# Substitutions in a nanobody designed against fructose-bisphosphate aldolase

The target is fructose-bisphosphate aldolase from Actinomycetota: MSTGKQIRMGRICGPDGRVLMVAMDHAAIGGPMKYLKDPEDAIEAVVEGVPDSLLLTRGMLRHGWRAIPPEVGLILRISGGFTILEGAQEFRDRIISTVEDAMRWGVDGVAVTVKFGHELEGEFIQAVSKIADDCDRWEMPLLIEVMVGLRASSGLTEDDALAVAARSAAELGADMVKIKYPSKGGNLAEVAEGCPVPILVLGGKKAGDDEVLDMVGKAVNEGAMGVTMGRNVWEREDPADFMARIHNLLGRDIARG

The starting nanobody, numbered sequentially along its chain, is: QVQLQESGGGLVQAGGSLRLSCAASGQSLDDLIVGWFRQAPGKEREFVALIAWNIGYTYYADSVQGRFTISRDNAETTVYLQMNSLKPEDTAVYYCAARDIFEFTFNEEDSYWGQGTQVTVSS

Predicted starting complex, target first:
Amino acid sequence: MSTGKQIRMGRICGPDGRVLMVAMDHAAIGGPMKYLKDPEDAIEAVVEGVPDSLLLTRGMLRHGWRAIPPEVGLILRISGGFTILEGAQEFRDRIISTVEDAMRWGVDGVAVTVKFGHELEGEFIQAVSKIADDCDRWEMPLLIEVMVGLRASSGLTEDDALAVAARSAAELGADMVKIKYPSKGGNLAEVAEGCPVPILVLGGKKAGDDEVLDMVGKAVNEGAMGVTMGRNVWEREDPADFMARIHNLLGRDIARG
Amino acid sequence: QVQLQESGGGLVQAGGSLRLSCAASGQSLDDLIVGWFRQAPGKEREFVALIAWNIGYTYYADSVQGRFTISRDNAETTVYLQMNSLKPEDTAVYYCAARDIFEFTFNEEDSYWGQGTQVTVSS
Repeated sequence: MSTGKQIRMGRICGPDGRVLMVAMDHAAIGGPMKYLKDPEDAIEAVVEGVPDSLLLTRGMLRHGWRAIPPEVGLILRISGGFTILEGAQEFRDRIISTVEDAMRWGVDGVAVTVKFGHELEGEFIQAVSKIADDCDRWEMPLLIEVMVGLRASSGLTEDDALAVAARSAAELGADMVKIKYPSKGGNLAEVAEGCPVPILVLGGKKAGDDEVLDMVGKAVNEGAMGVTMGRNVWEREDPADFMARIHNLLGRDIARG
Repeated sequence: QVQLQESGGGLVQAGGSLRLSCAASGQSLDDLIVGWFRQAPGKEREFVALIAWNIGYTYYADSVQGRFTISRDNAETTVYLQMNSLKPEDTAVYYCAARDIFEFTFNEEDSYWGQGTQVTVSS
């Protein structure tokens, strides 16, 4: 990894090689969500929990940047291009910004989604390959979020599909991969063993404290570098308190309850 | 987490109407898209209609547009499918489904599915 990518990765990750990243990119799809209506207020609540980095949209950054401490790493979401108003059964991701523009915003990395099993999978891969080339050119860390949509007739397990998707993202040029924790009794260890870059596990659907913390503990024990949490952080009454518990599961000595 | 229970299926003559209900429990529907799918014998499951719960936006398959209406009742946490001008081709098992708005599609792994309710339209 080149010097510029290493320096930027150092802003995204904790000095201990662990990552508590908070994703706040949801409003570009879902509109004025309850806890994201005011970007500054939402970010203020989250940064009290001392995240290593934030995953933001251009809008969240533009309207909320004053609330971001200078030491917090910034990742710009550059894929999307759909909302819940699209009305389609399957949402189509598009690249909606460039790596050069992300650099002008002063971010430390960029994030894109690839949807494996989608009928347009090849088009997503092709678009992200161009982003990966630009990330290498400009020494910008690339976070690829992988999603899988297995047809019932595939015969593949979720673990097998996630392993393929995570490895494919690394082959495309991801510096980090963001994926779901396997559902239905799955295990992340095989996915992590086959992936030559760090894995961050997303929080997904809102769940209770114990369920989320159990998932985080398992993910770290099974080879995840850390987590990328969204609604499971900022939709709680005390986000900072919950994040302290996540920090403790990452091996950090943050005493908050 | 989300439990879905369909009701309202049955036998109806062509040109008739039925109202399907999908009662949800277990957690808030605020960030969910709720939809109806149907599967006729020997055919693949097909999309019928969906509603984005929080904002009430609806979308319909071409084959049912103008005849079917999807709606919601916030107080009862229930989604309805009003089916008018029914045709024999509408005969199928109808499934209620819910997915997170941040998933890219309805699927067996990440979506919630009901058990289905039979609709039979006689000629």

All structures and binding effects described here are computed, not measured.

## Tyr57→His

Our calculations indicate that Tyr57→His favors complex formation. In CDR2, tyrosine hydrogen-bonds to the backbone of target Leu85 and lies against Leu85 and Gly87. Histidine keeps both interactions with Leu85 and gives up Gly87. The smaller ring may fit this loop more comfortably, although no new contact explains the gain. This candidate becomes the working design.

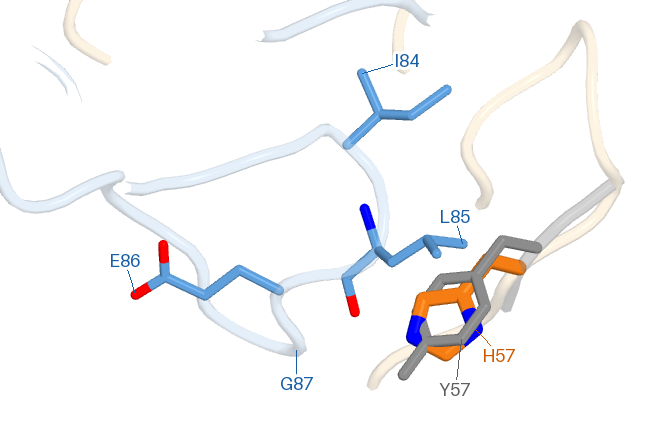
Tyr57→His beside target Ile84 to Gly87, with the old side chain gray, the new one orange and target residues blue. In every panel, a dashed line is a polar contact in that particular model; only those that persist from model to model count as bonds in the text.

## Tyr59→Gln + Asp100→Glu

With Tyr59→Gln + Asp100→Glu, the binder is predicted to bind far less strongly. In CDR2, Gln59 trades packing against target Gly87 and Ala88 for a hydrogen bond to the Glu86 backbone. In CDR3, Glu100 retains the salt bridge to target Arg231, but binder Asp31 loses its own bridge to that arginine, and binder Ile33 leaves target Phe91. Either substitution could be responsible, and neither is kept.

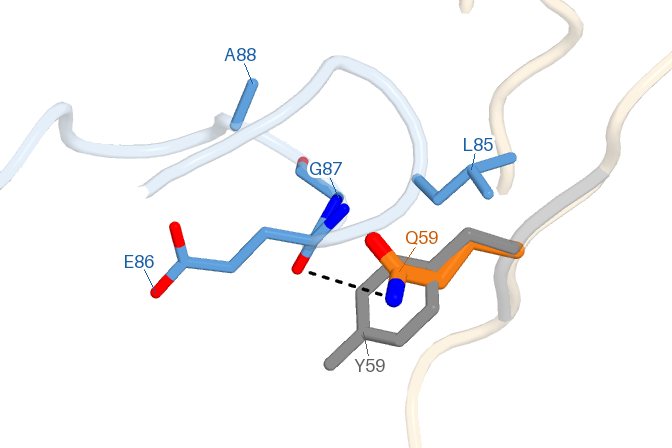
Tyr59→Gln near target Leu85 to Ala88, with the previous binder superimposed on the new pose.

## Tyr112→Glu

Checked in silico, Tyr112→Glu looks neutral. The tyrosine at the end of CDR3 rests against target Lys205, whereas glutamate finds no lasting partner despite its complementary charge. The ring's contact therefore seems to contribute little. The working design retains Tyr112.

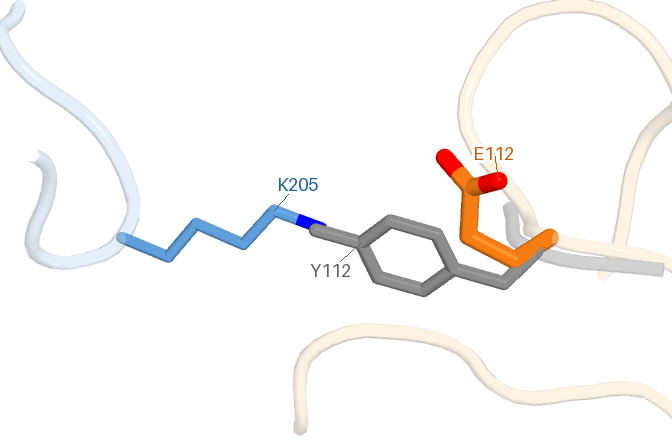
Tyr112→Glu beside target Lys205.

## Asn54→Arg

Asn54→Arg pushes predicted binding upward. The CDR2 asparagine makes no persistent target contact, while the longer arginine donates a hydrogen bond to the backbone of target Gly30. Its reach may explain the benefit, although binder Tyr59 also gains contact with target Gln89, and binder Glu109 with target Thr157 and Glu158. Arg54 joins the working design.

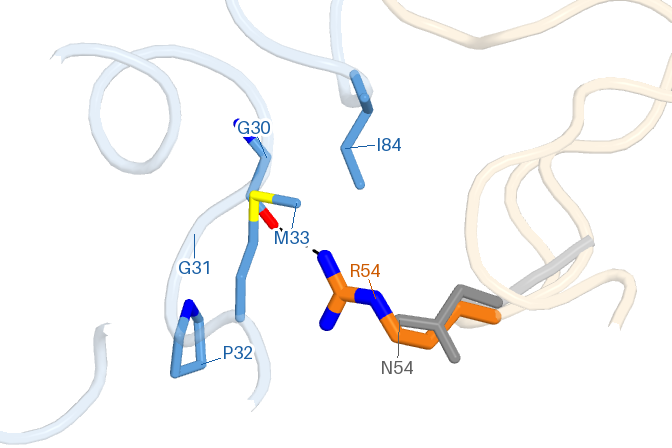
Asn54→Arg near target Gly30 to Met33 and Ile84.

## Asn107→Arg + Glu108→Asp

With Asn107→Arg + Glu108→Asp in place, the binder is expected to bind better. In CDR3, Asn107 hydrogen-bonds to target Glu158. Arg107 instead forms a salt bridge with target Glu90 and hydrogen-bonds to the backbones of Gly117, Gly149 and Leu150, as suits a long side chain with several donors. Where Glu108 has no stable partner, Asp108 pairs with target Lys180, though near the like-charged Glu158. The two contributions cannot be separated, and both substitutions are carried forward.

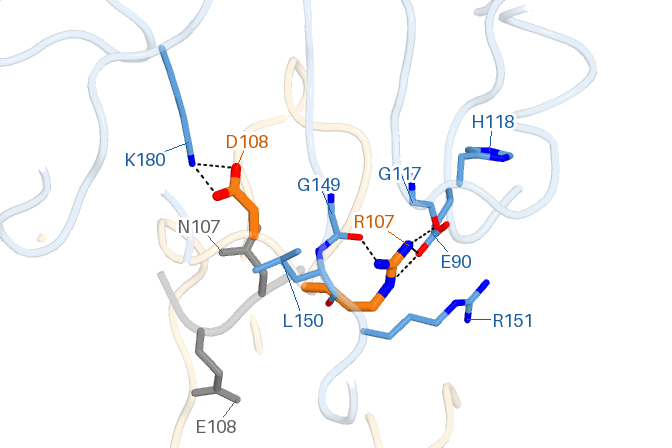
Asn107→Arg + Glu108→Asp among target residues including Glu90, Gly117, Gly149, Leu150 and Lys180.

## Tyr59→Met

Modelled binding deteriorates after Tyr59→Met. Tyrosine lies along target Gly87, Ala88 and Gln89, and methionine fails to cover Gln89. A flat ring may suit this loop better than a flexible chain does. Some CDR3 contacts also lapse, including the hydrogen bond from binder Thr105 to target Glu90. Tyr59 stays.

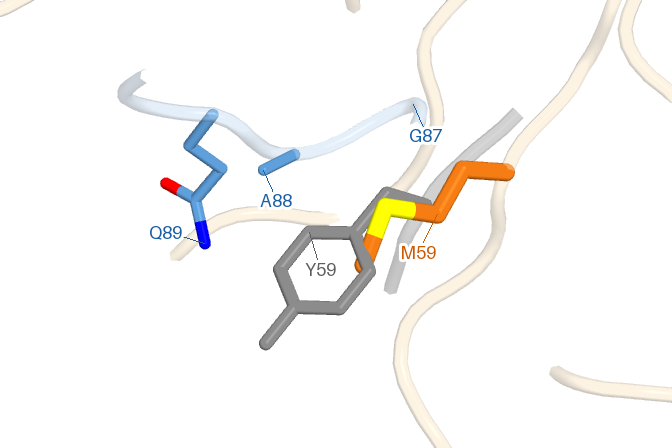
Tyr59→Met beside target Gly87, Ala88 and Gln89.

## Tyr59→Arg

Our calculations indicate that Tyr59→Arg disfavors complex formation. Arginine keeps contact with target Gly87 and adds a hydrogen bond to the Glu86 backbone, but leaves Ala88 and Gln89. Together with the glutamine and methionine candidates, this suggests that broad coverage of the loop matters more here than an added polar bond. The substitution is not adopted.

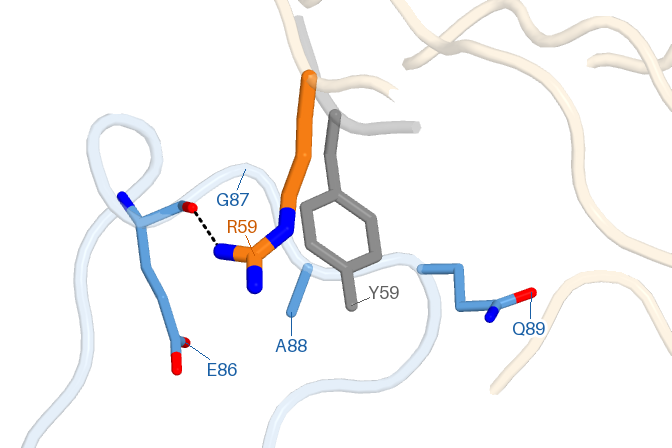
Tyr59→Arg alongside target Glu86 to Gln89.

## Phe104→Leu

If the binder carries Phe104→Leu, it is predicted to bind less strongly. The CDR3 phenylalanine nestles among target Glu90, Lys115, His118, Met147, Val148 and Gly149. Of these, leucine retains only Lys115 and Met147. It gains packing and a backbone-to-backbone hydrogen bond with target Phe91, but these apparently do not replace the ring's larger surface. The working design is unchanged.

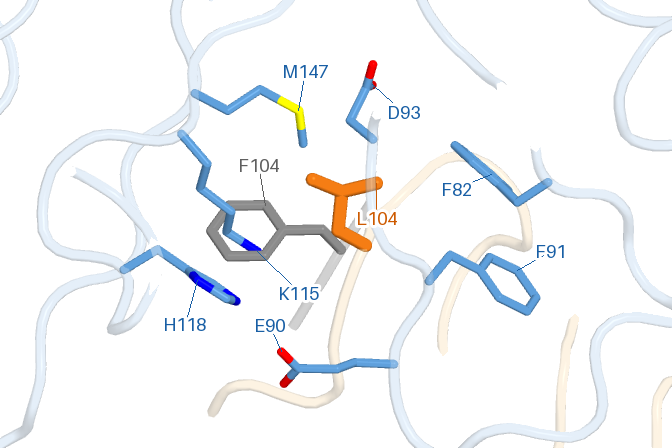
Phe104→Leu among target residues including Glu90, Phe91, Lys115, His118 and Met147.

## Phe104→Ile

Evaluated in silico, Phe104→Ile looks like a downgrade. Isoleucine reaches only target Lys115 and Met147, while binder Thr105 and Arg107 lose their polar links to target Glu90. Both aliphatic replacements fall short, which suggests that this site rewards aromatic size and shape beyond hydrophobicity alone. Phe104 is retained.

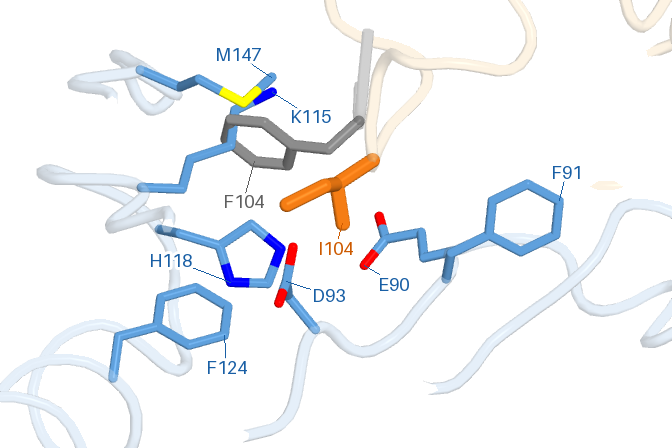
Phe104→Ile with nearby target residues including Glu90, Lys115, His118 and Met147.

## Leu50→Phe + Glu103→Ile

Leu50→Phe + Glu103→Ile pushes predicted binding sharply downward. In CDR2, Leu50 touches target Gln89, but the bulkier phenylalanine holds no contact. In CDR3, Glu103 only grazes target Phe91 and Met147, and isoleucine settles against Gly204 instead. Binder Ile55 also loses target Leu85, and binder Phe104 loses target Val148. The scattered losses suggest a disturbed fit that cannot be assigned to either substitution. Both are set aside.

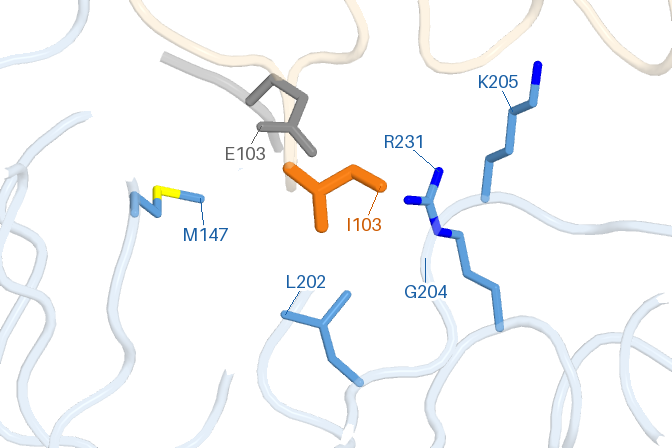
Glu103→Ile near target Met147, Leu202, Gly204, Lys205 and Arg231.

## Asp110→Ser

With Asp110→Ser in place, the binder is expected to bind less well. The CDR3 aspartate forms a salt bridge with target Lys180, which the neutral serine scarcely reaches. Binder Phe104 also slips away from target His118 and Val148, so the cost may reflect a wider shift in CDR3. Asp110 stays.

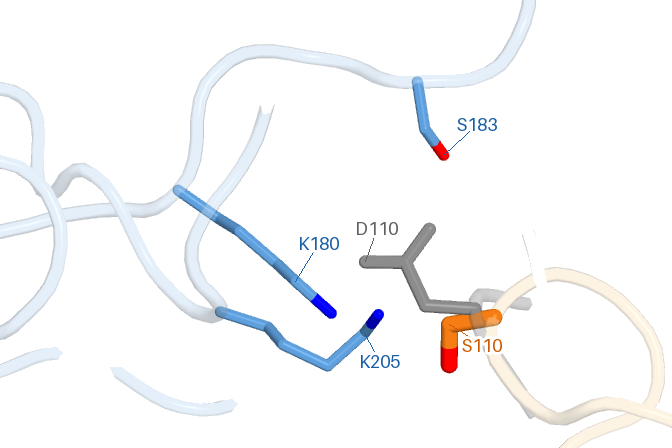
Asp110→Ser near target Lys180, Ser183 and Lys205.

## Asp110→Leu

Computed binding remains comparable after Asp110→Leu. Leucine also forfeits the bridge to target Lys180 and makes no lasting contact, so loss of that bridge alone cannot explain the serine result. New contacts elsewhere, such as binder Phe106 against target Gly149 and Leu150, may compensate. The working design keeps aspartate.

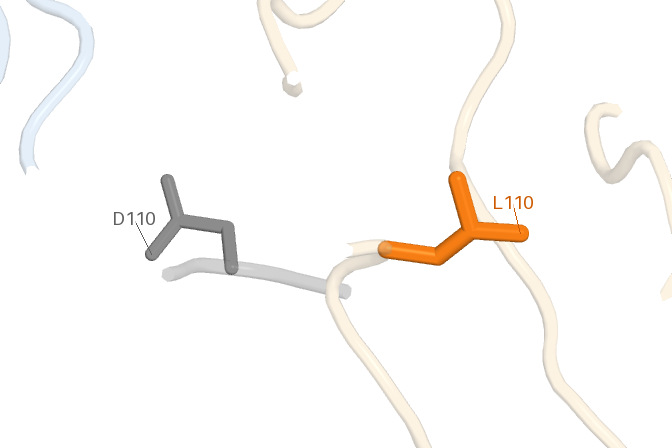
Asp110→Leu, with the previous binder superimposed on the new pose and no target residue close enough to draw.

## Ile55→Glu

Our calculations indicate that Ile55→Glu disfavors complex formation. The CDR2 isoleucine sits against target Ile84 and Leu85, whereas glutamate retains only Ile84. A carboxylate is probably a poor match for this hydrophobic patch. Binder Arg107 also switches its salt bridge from target Glu90 to Glu158. The candidate is not taken forward.

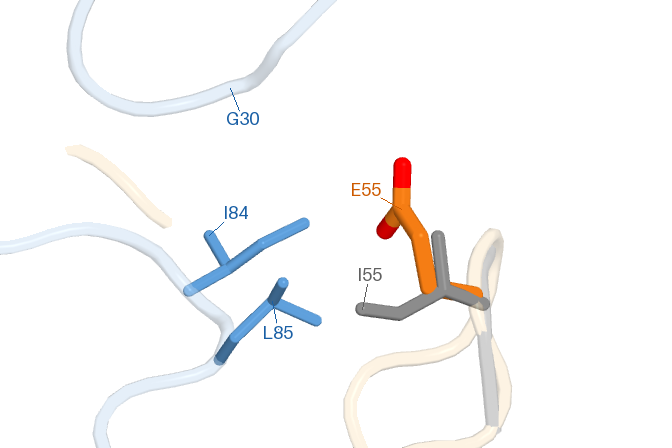
Ile55→Glu near target Gly30, Ile84 and Leu85.

## Asp100→Gln + Glu109→Trp

If the binder carries Asp100→Gln + Glu109→Trp, it is predicted to bind far less strongly. Neutral Gln100 loses the salt bridge to target Arg231. Glu109 hydrogen-bonds to target Ser183 and lies against Glu158 and Lys184, whereas tryptophan merely brushes target Gln89. Removing both CDR3 acids probably costs useful polar anchoring, but their individual shares are unknown. Neither substitution is kept.

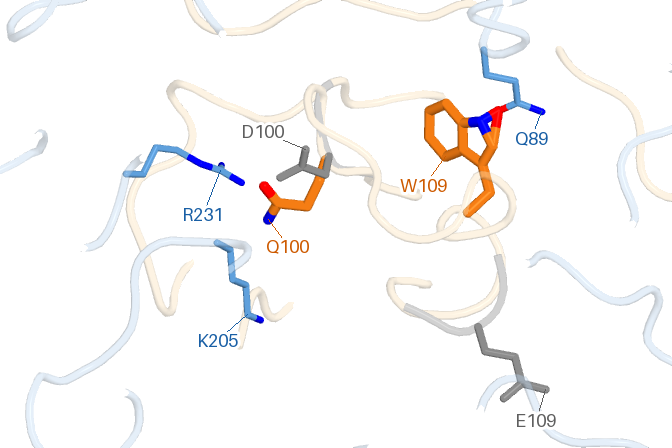
Asp100→Gln + Glu109→Trp with target Gln89, Lys205 and Arg231, the previous binder superimposed on the new pose.

## Arg99→Phe

In silico, Arg99→Phe looks like a step down. The CDR3 arginine hydrogen-bonds to the backbone of target Gln89. Phenylalanine has no side-chain donor and finds no stable contact. Binder Phe104 also loses target Lys115, His118 and Met147, suggesting that Arg99 helps position the loop. Arg99 is retained.

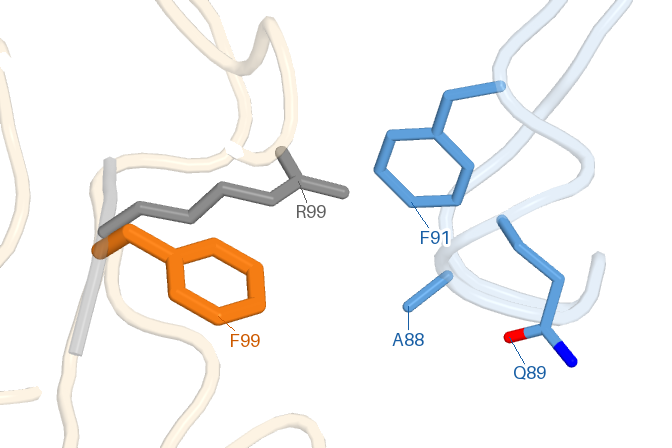
Arg99→Phe near target Ala88, Gln89 and Phe91.

## Asn54→Arg + Tyr57→His + Asn107→Arg + Glu108→Asp

The best design overall carries these four substitutions. It is predicted to bind far better than the starting nanobody, and its interface is modelled with confidence.

Its sequence is: QVQLQESGGGLVQAGGSLRLSCAASGQSLDDLIVGWFRQAPGKEREFVALIAWRIGHTYYADSVQGRFTISRDNAETTVYLQMNSLKPEDTAVYYCAARDIFEFTFRDEDSYWGQGTQVTVSS

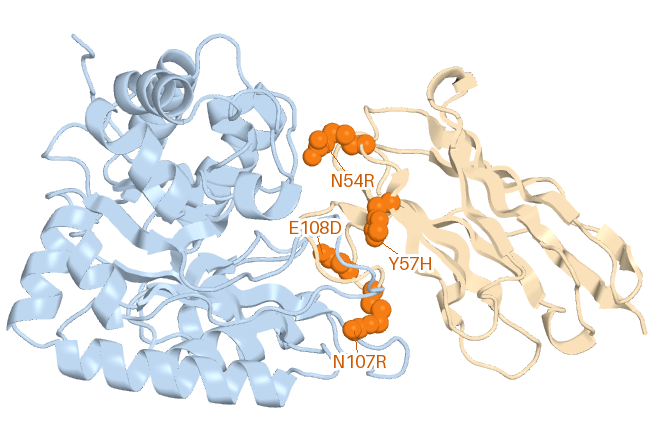
The final complex, with the target pale blue, the binder pale orange and side chains that differ from the start as orange spheres.

In CDR2, the predictions favor side chains that follow the target loop from Ile84 to Gln89: a hydrophobic residue at binder position 55, histidine over tyrosine at 57, and tyrosine's broad ring at 59. At position 54, they favor a long donor that reaches the backbone of target Gly30.

In CDR3, they favor an aromatic ring at position 104, seated among target Lys115, His118 and Met147, and arginine at 99 to bond with the target backbone. Binder Arg107 and Asp108, supported only as a pair, complement target Glu90 and Lys180. Binder Asp100, opposite target Arg231, appears worth preserving along with binder Leu50, Glu103 and Glu109, although this evidence also comes from paired substitutions.

The predictions argue against smaller aliphatic residues at 104, nonaromatic replacements at 59, an acid at 55 and loss of the donor at 99. Position 112 tolerates glutamate, and position 110 tolerates leucine but not serine, so a lost contact is best judged together with what shifts around it.